# Shaping a nanobody against PTS sugar transporter subunit IIA

The target, PTS sugar transporter subunit IIA from Lactobacillales (possibly a single domain): MNLKQAFIENDSIRLGLSADTWQEAVQLAVQPLIDSGAVTSAYYDAIIASTEKYGPYYVLMPGMAMPHAEEGRGVTRNAFALVTLTKAVTFSAGKEVSFLLTLAATDPSIHTTVAIP

The starting nanobody: EVQLVESGGGLVQTGGSLRLSCTASGSIDDFIFLGWYRQVPGTQYELVAGIFIGDKIHYEDSVKGRFTISRDNAKNTLYLQMNSLKPEDTGMYYCAGLDIDTFPSSWGQGTQVTVSS

Here is the predicted structure of the unmutated complex.
Amino acid sequence: MNLKQAFIENDSIRLGLSADTWQEAVQLAVQPLIDSGAVTSAYYDAIIASTEKYGPYYVLMPGMAMPHAEEGRGVTRNAFALVTLTKAVTFSAGKEVSFLLTLAATDPSIHTTVAIP
Amino acid sequence: EVQLVESGGGLVQTGGSLRLSCTASGSIDDFIFLGWYRQVPGTQYELVAGIFIGDKIHYEDSVKGRFTISRDNAKNTLYLQMNSLKPEDTGMYYCAGLDIDTFPSSWGQGTQVTVSS
Repeated sequence: MNLKQAFIENDSIRLGLSADTWQEAVQLAVQPLIDSGAVTSAYYDAIIASTEKYGPYYVLMPGMAMPHAEEGRGVTRNAFALVTLTKAVTFSAGKEVSFLLTLAATDPSIHTTVAIP
Repeated sequence: EVQLVESGGGLVQTGGSLRLSCTASGSIDDFIFLGWYRQVPGTQYELVAGIFIGDKIHYEDSVKGRFTISRDNAKNTLYLQMNSLKPEDTGMYYCAGLDIDTFPSSWGQGTQVTVSS
């Protein structure tokens, strides 16, 4: 089974949601993985903490973020979720985001493939 | 790592059409995102159109009904058909993607689109 099928089977794709703050946007992006059991709410807390520590390092393309923590705290299995927003939400440093692809990986080396300053 | 190369830009009159192509050096079957960004002089990069995992397509509001994104996995190619072009569409157009296996964002070098009045 490929990763595309895993997204579909786990209800990991949620389109056209709304958030007012970047914290709310991250919560929405993590929620499909919490719902499926792939992560716990500790992973959300870890992403928030990493964002506060390093800024939004996971904004990899204009308008698109891949929320993840520097550590896989609260991750029980590898998973992805896609959330889109009807309006862009401003992250720190003026970065606008309307597409969030949440990464949860049990292998720490996956988290380090995304540059951390 | 998959390389992306854009082609098909050029100079065209208002109301004209162009078709952009983005050819990948390898398979695009497992990309979780493939899309077109543009940088209009004096602005930030904008996501013009994107194909997300599960074949979900998104268009920026100003191009809806005029632009069509598509892909041909057998040729490892992403397309952007641009019709009814306006001077405001002038900019450098970049093909961009996220590969599910490697997670570095891939960007092409861009192809210039110039729409004269």

The site was largely hydrophobic. Target M61, P62, M64 and M66 lay in a loop, F80, L82, F99 and L101 on strands, and L3 and K4 on a helix. The binder met this surface with all three CDR loops and part of its framework, including Y37, which hydrogen-bonded to the backbone of target P62.

No measurements enter this account; every structure and outcome was predicted. Each trial applied replacements to the baseline, the best binder so far. Numbering is sequential along each chain and follows no antibody scheme.

## The CDR loops across the site

Trial 1 made the replacements I53V and K56I in CDR2, and predicted affinity increased. Both old side chains had only grazed the target. V53 now packed against target F7, and I56 against target I13 and L82. An uncharged, branched side chain plausibly suited that nonpolar patch better than lysine, though either replacement could have supplied the gain. Both were kept.

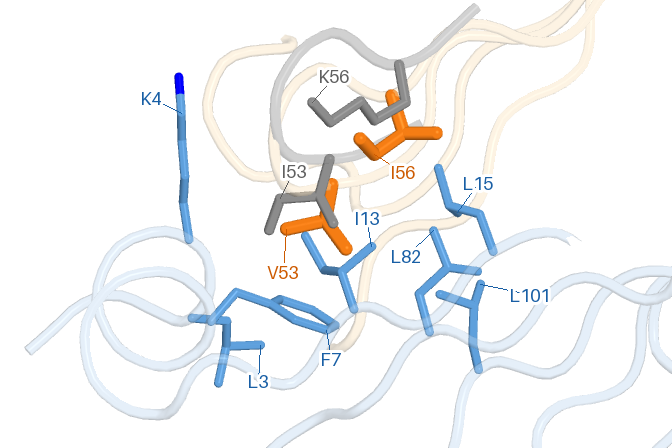
I53V and K56I near target F7, I13 and L82, with old side chains gray, new ones orange and target residues blue. These views use one predicted model apiece and draw its polar contacts as dashes; the text counts only contacts that most of the models share.

Trial 2 combined I32D in CDR1 with D101F in CDR3 and ranked higher, becoming the baseline. Binder position 32 gave up target F80, while position 101, previously without a stable partner, reached target F80 and V114. An aromatic ring probably covered these residues better than aspartate could. The pose also shifted, bringing binder F33 onto target F99 and taking binder L47 off it, so the cause may not have been local.

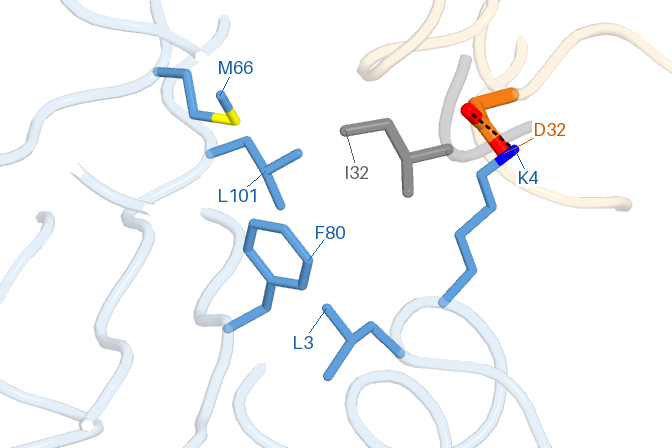
I32D with target L3, K4, M66, F80 and L101.

In trial 3, H58N in CDR2 and F103L in CDR3 strengthened the modelled interaction. N58 preserved the packing on target T84 and F99 but exchanged histidine's hydrogen bond to target S98 for one to the backbone of target L85. The short amide may have fitted this strand better. L103 lost phenylalanine's contact with target L60, while binder L47 regained target F99. Both replacements were carried forward.

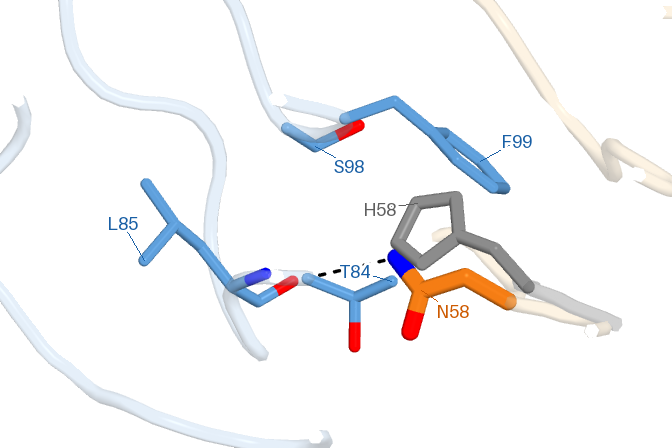
H58N beside target T84, L85, S98 and F99.

Trial 4 paired F33Y in CDR1 with I100K in CDR3, and predicted affinity decreased sharply. Y33 retained the contacts with target M61, M64 and F99. K100, however, abandoned target L3, M66, F80 and L101, all of which isoleucine had touched. The cost of burying a charge there is a likely explanation, although tyrosine's hydroxyl was not tested separately. The baseline stood.

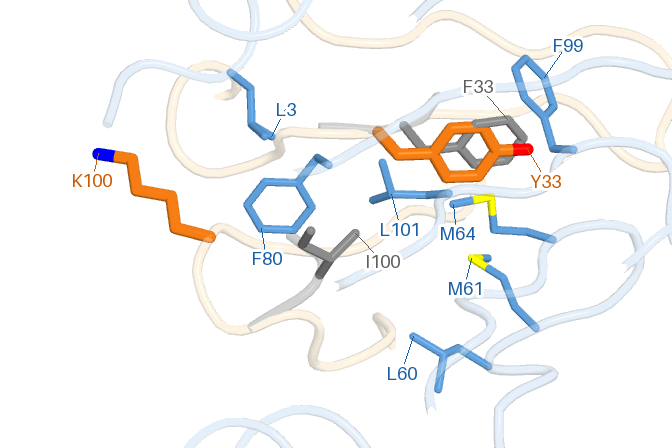
F33Y and I100K among target L3, M61, M64, F80, F99 and L101.

## CDR2 along the strands and helix

Trial 5, with I56M and N58W, ranked lower and was set aside. M56 met target I13 and L82 as isoleucine had. W58 added packing on target S98 but lacked the bond to the target L85 backbone, suggesting that extra bulk was a poor exchange for a well-placed polar group.

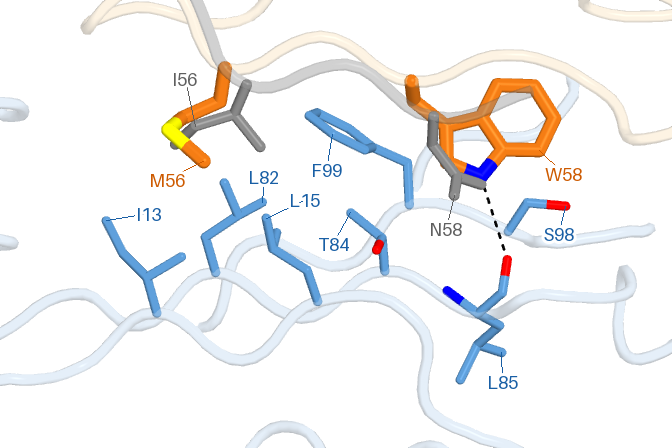
I56M and N58W with target I13, L82, T84, L85, S98 and F99.

With F52P and V53Y in trial 6, the modelled interaction became much weaker. Binder F52 had spanned target L3, F7, M64, L82 and L101, whereas proline reached only L82 and F99. Binder position 53 moved from target L3 to I8, and the bond to target L85 disappeared. Proline's rigid backbone or tyrosine's size may have disturbed CDR2. Neither was retained.

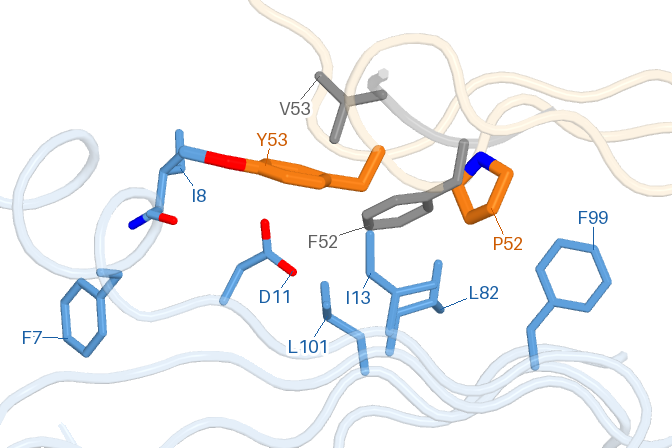
F52P and V53Y near target F7, I8, L82 and F99.

## CDR3 and the target's methionine-rich loop

Trial 7 introduced N58R in CDR2 with L98F and F101M in CDR3, and ranked far lower. In the baseline, which was retained, N58 bonded to target L85, L98 lay against target L60 and M61, and F101 covered target F80 and V114. The variant could not be placed reliably, so contacts could not explain the loss.

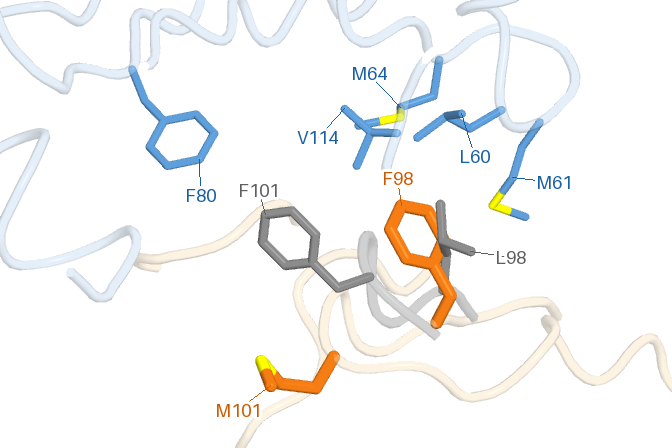
L98F and F101M laid onto the earlier design's pose, near target L60, M61, F80 and V114.

Trial 8 tested F101L and S105W, and predicted affinity again decreased greatly. Binder S105 had rested on target M61, and F101 on target F80 and V114. Tryptophan might have crowded the loop, or leucine covered too little, but the variant had no dependable pose in which to check. Both were dropped.

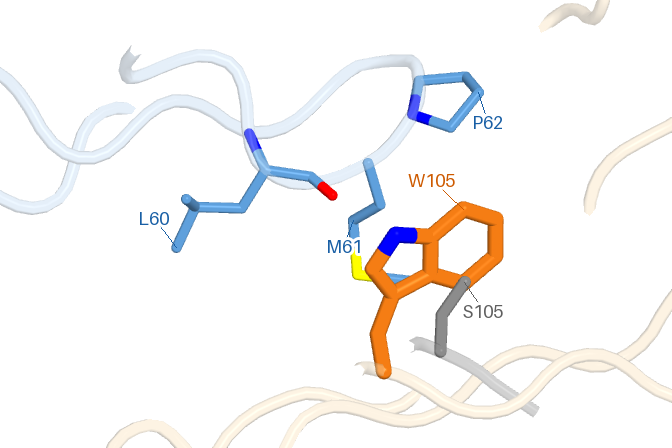
S105W with target L60, M61 and P62.

## The binder's loops around target M64 and F99

Trial 9 brought together F52M and I57T in CDR2 and I100V in CDR3, and the modelled interaction got stronger. M52 kept target M64 and L82, released L3, F7 and L101, and added F99. T57 only brushed target F99, like its predecessor. V100 kept target M66 and gained L60 while leaving L3, F80 and L101. Flexible methionine or smaller valine may have eased the fit, but the contacts gave no clear reason. All three entered the baseline.

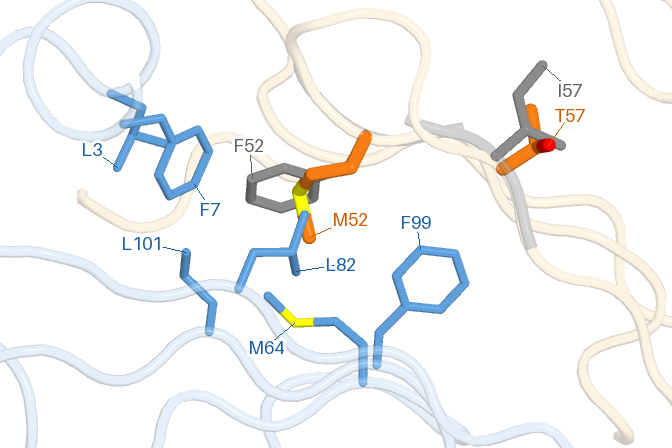
F52M and I57T with target L3, F7, M64, L82, F99 and L101.

In trial 10, L34M in CDR1 and M52F in CDR2 left predicted affinity about the same, and the baseline was unchanged. Binder position 34 had no lasting contact in either form. F52 held target L82 and F99 and exchanged M64 for L101. This position apparently accepted either hydrophobic side chain, a caution against crediting methionine alone for the preceding gain.

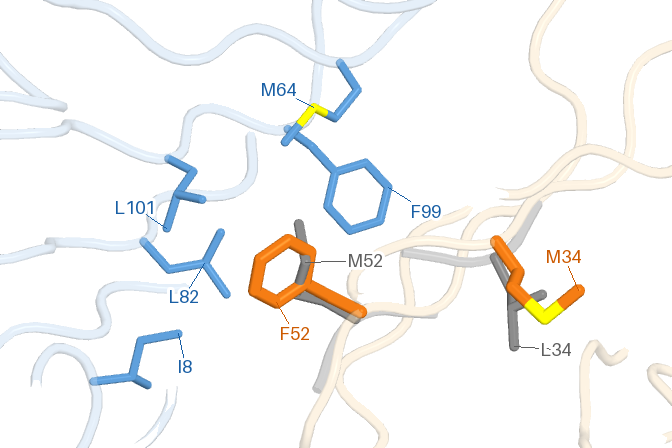
L34M and M52F with target M64, L82, F99 and L101.

Trial 11 joined D32M and F33M in CDR1 to M52F, and ranked far lower. Binder position 32 switched from target L3 to K4. M33 kept target M61 but lost M64 and F99, while F52 also lacked the contact with target M64, and the bond to target L85 vanished. Since M52F had seemed tolerable, suspicion fell on CDR1, particularly its missing ring. The variant was discarded.

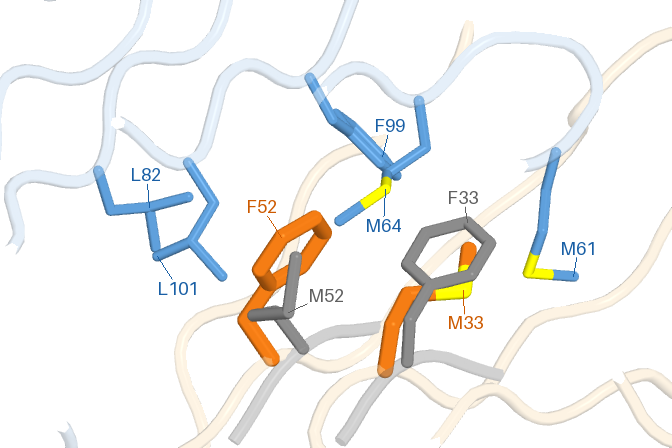
F33M and M52F beside target M61, M64, L82 and F99.

## The flanks of CDR2 and CDR3

Trial 12 placed L103R and S105R in CDR3, greatly weakening the modelled interaction. L103 had lacked a stable partner, and S105 had touched target M61. The binder adopted a different pose, with R103 skimming target E70 and R105 skimming target Y57 and H68. Long, charged side chains were probably ill suited to the nonpolar loop, and neither was kept.

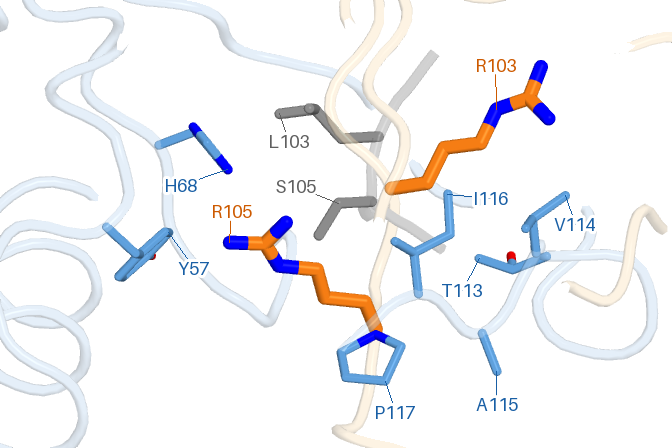
L103R and S105R near target Y57 and H68, with the old binder laid onto the new pose.

Trial 13 made G50D and Y59R in CDR2; predicted affinity decreased steeply, and the baseline held. Glycine had scarcely reached target F99, but aspartate pressed against it, placing a carboxylate on a nonpolar ring. Binder position 59 made no stable contact before or after. Binder L47 lost target F99, M52 lost target M64, and N58 lost its backbone bond, consistent with crowding at position 50.

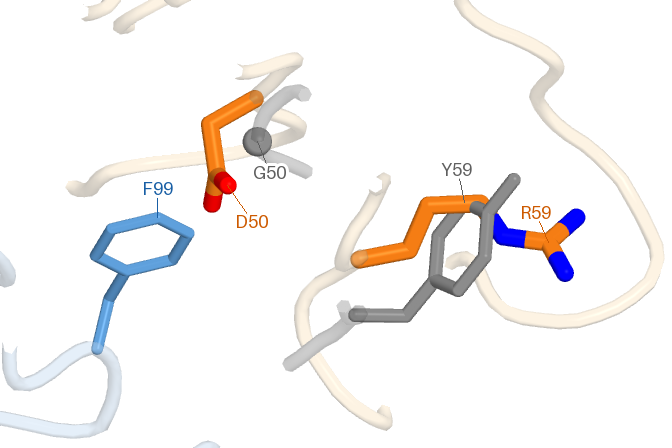
G50D and Y59R with target F99.

In trial 14, the CDR3 pair L103P and S105L ranked lower and was not adopted. Position 103 still lacked a partner, and L105 touched target M61 as serine had. Yet the pose shifted, and framework W107 lost target M61. Leucine's bulk or proline's stiffness could have displaced this neighbour.

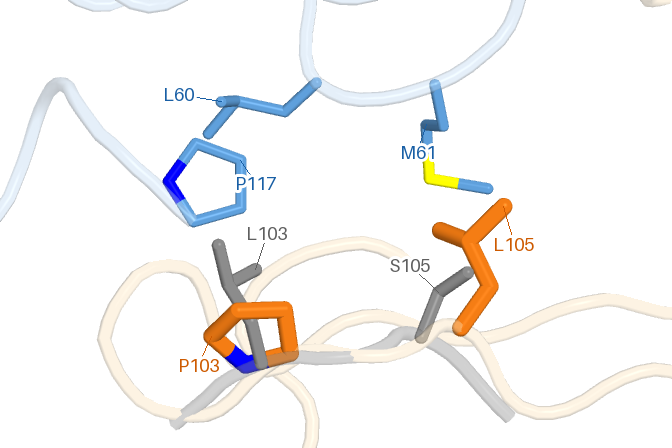
L103P and S105L near target L60, M61 and P117.

Trial 15 combined M52F with G97L and L98V in CDR3, and the modelled interaction got far weaker. F52 traded target M64 for L3, F7 and L101. L97 lost glycine's marginal contact with target M61, and the shorter V98 kept target M61 but lost L60, which binder V100 also released. Altered CDR3 geometry seemed the likelier cause, given trial 10. None was carried forward.

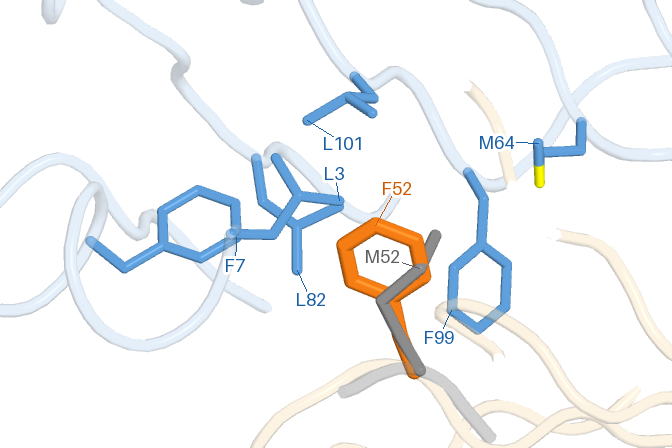
M52F among target L3, F7, M64, L82, F99 and L101.

Trial 16, G50D with L103M, ranked far lower and left the baseline in place. M103 gained target L60, but D50 again lay against target F99, and binder L47, M52 and N58 suffered the same losses as in trial 13. The repetition with a different companion replacement pointed to aspartate, without separating its charge from its size.

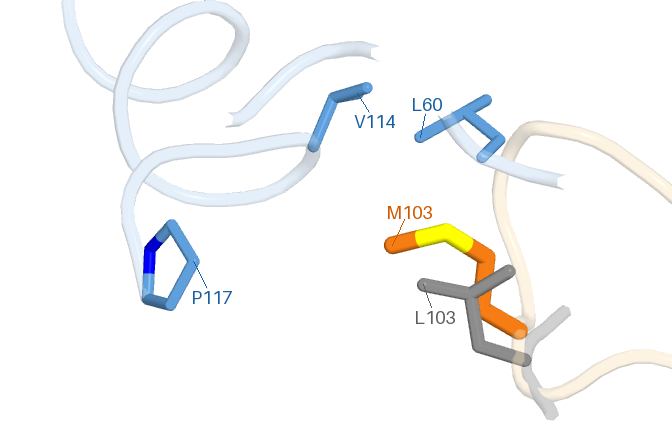
L103M with target L60, V114 and P117.

## CDR1 and CDR3 at target M61

Trial 17 introduced F33S in CDR1 and A96S in CDR3, and predicted affinity decreased greatly. S96, like alanine, barely reached target M61. S33 lost the ring's packing on target M61, M64 and F99, and binder N58 bonded to target S98 instead of L85. Together with trial 11, this suggested that a ring at position 33 bridged the target's loop and strand. Neither replacement was kept.

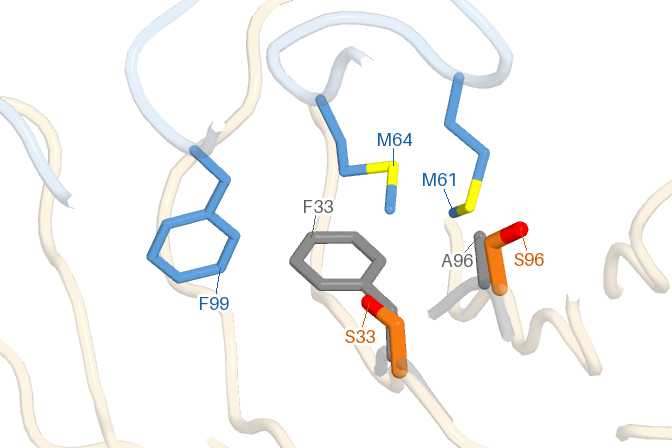
F33S and A96S beside target M61, M64 and F99.

## The whole interface

The best design came from trial 9 and ranked far higher than the start. It carried I32D, F52M, I53V, K56I, I57T, H58N, I100V, D101F and F103L. Its interface was predicted with confidence, although framework R71 lay near the like charge of target K4.

Its sequence: EVQLVESGGGLVQTGGSLRLSCTASGSIDDFDFLGWYRQVPGTQYELVAGIMVGDITNYEDSVKGRFTISRDNAKNTLYLQMNSLKPEDTGMYYCAGLDVFTLPSSWGQGTQVTVSS

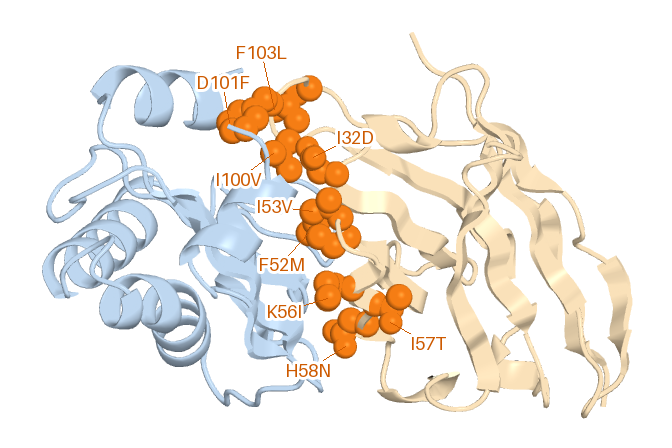
The final complex, with the target pale blue, the binder pale orange and side chains that differ from the start as orange spheres.

The predictions favored closely fitted hydrophobic packing, though the role of any single position remains an inference because replacements came in groups. On the binder, they favored an aromatic ring at 33 against target M61, M64 and F99, and another at 101 against target F80 and V114. Methionine or phenylalanine suited position 52. Aliphatic side chains suited 53 at the target helix, 56 at target L82, and 98 and 100 at the target loop. Binder N58 supplied a hydrogen bond to the target L85 backbone, while framework Y37 and W107, never varied, held target M61 and P62.

The predictions disfavored designs that removed the ring at binder position 33, put charge at 50, 100 or 105, added bulk at 58, 97 or 105, or introduced proline at 52 or 103. They favored keeping glycine at 50 and 97 and serine at 105, probably leaving room for the larger neighbours to reach the target.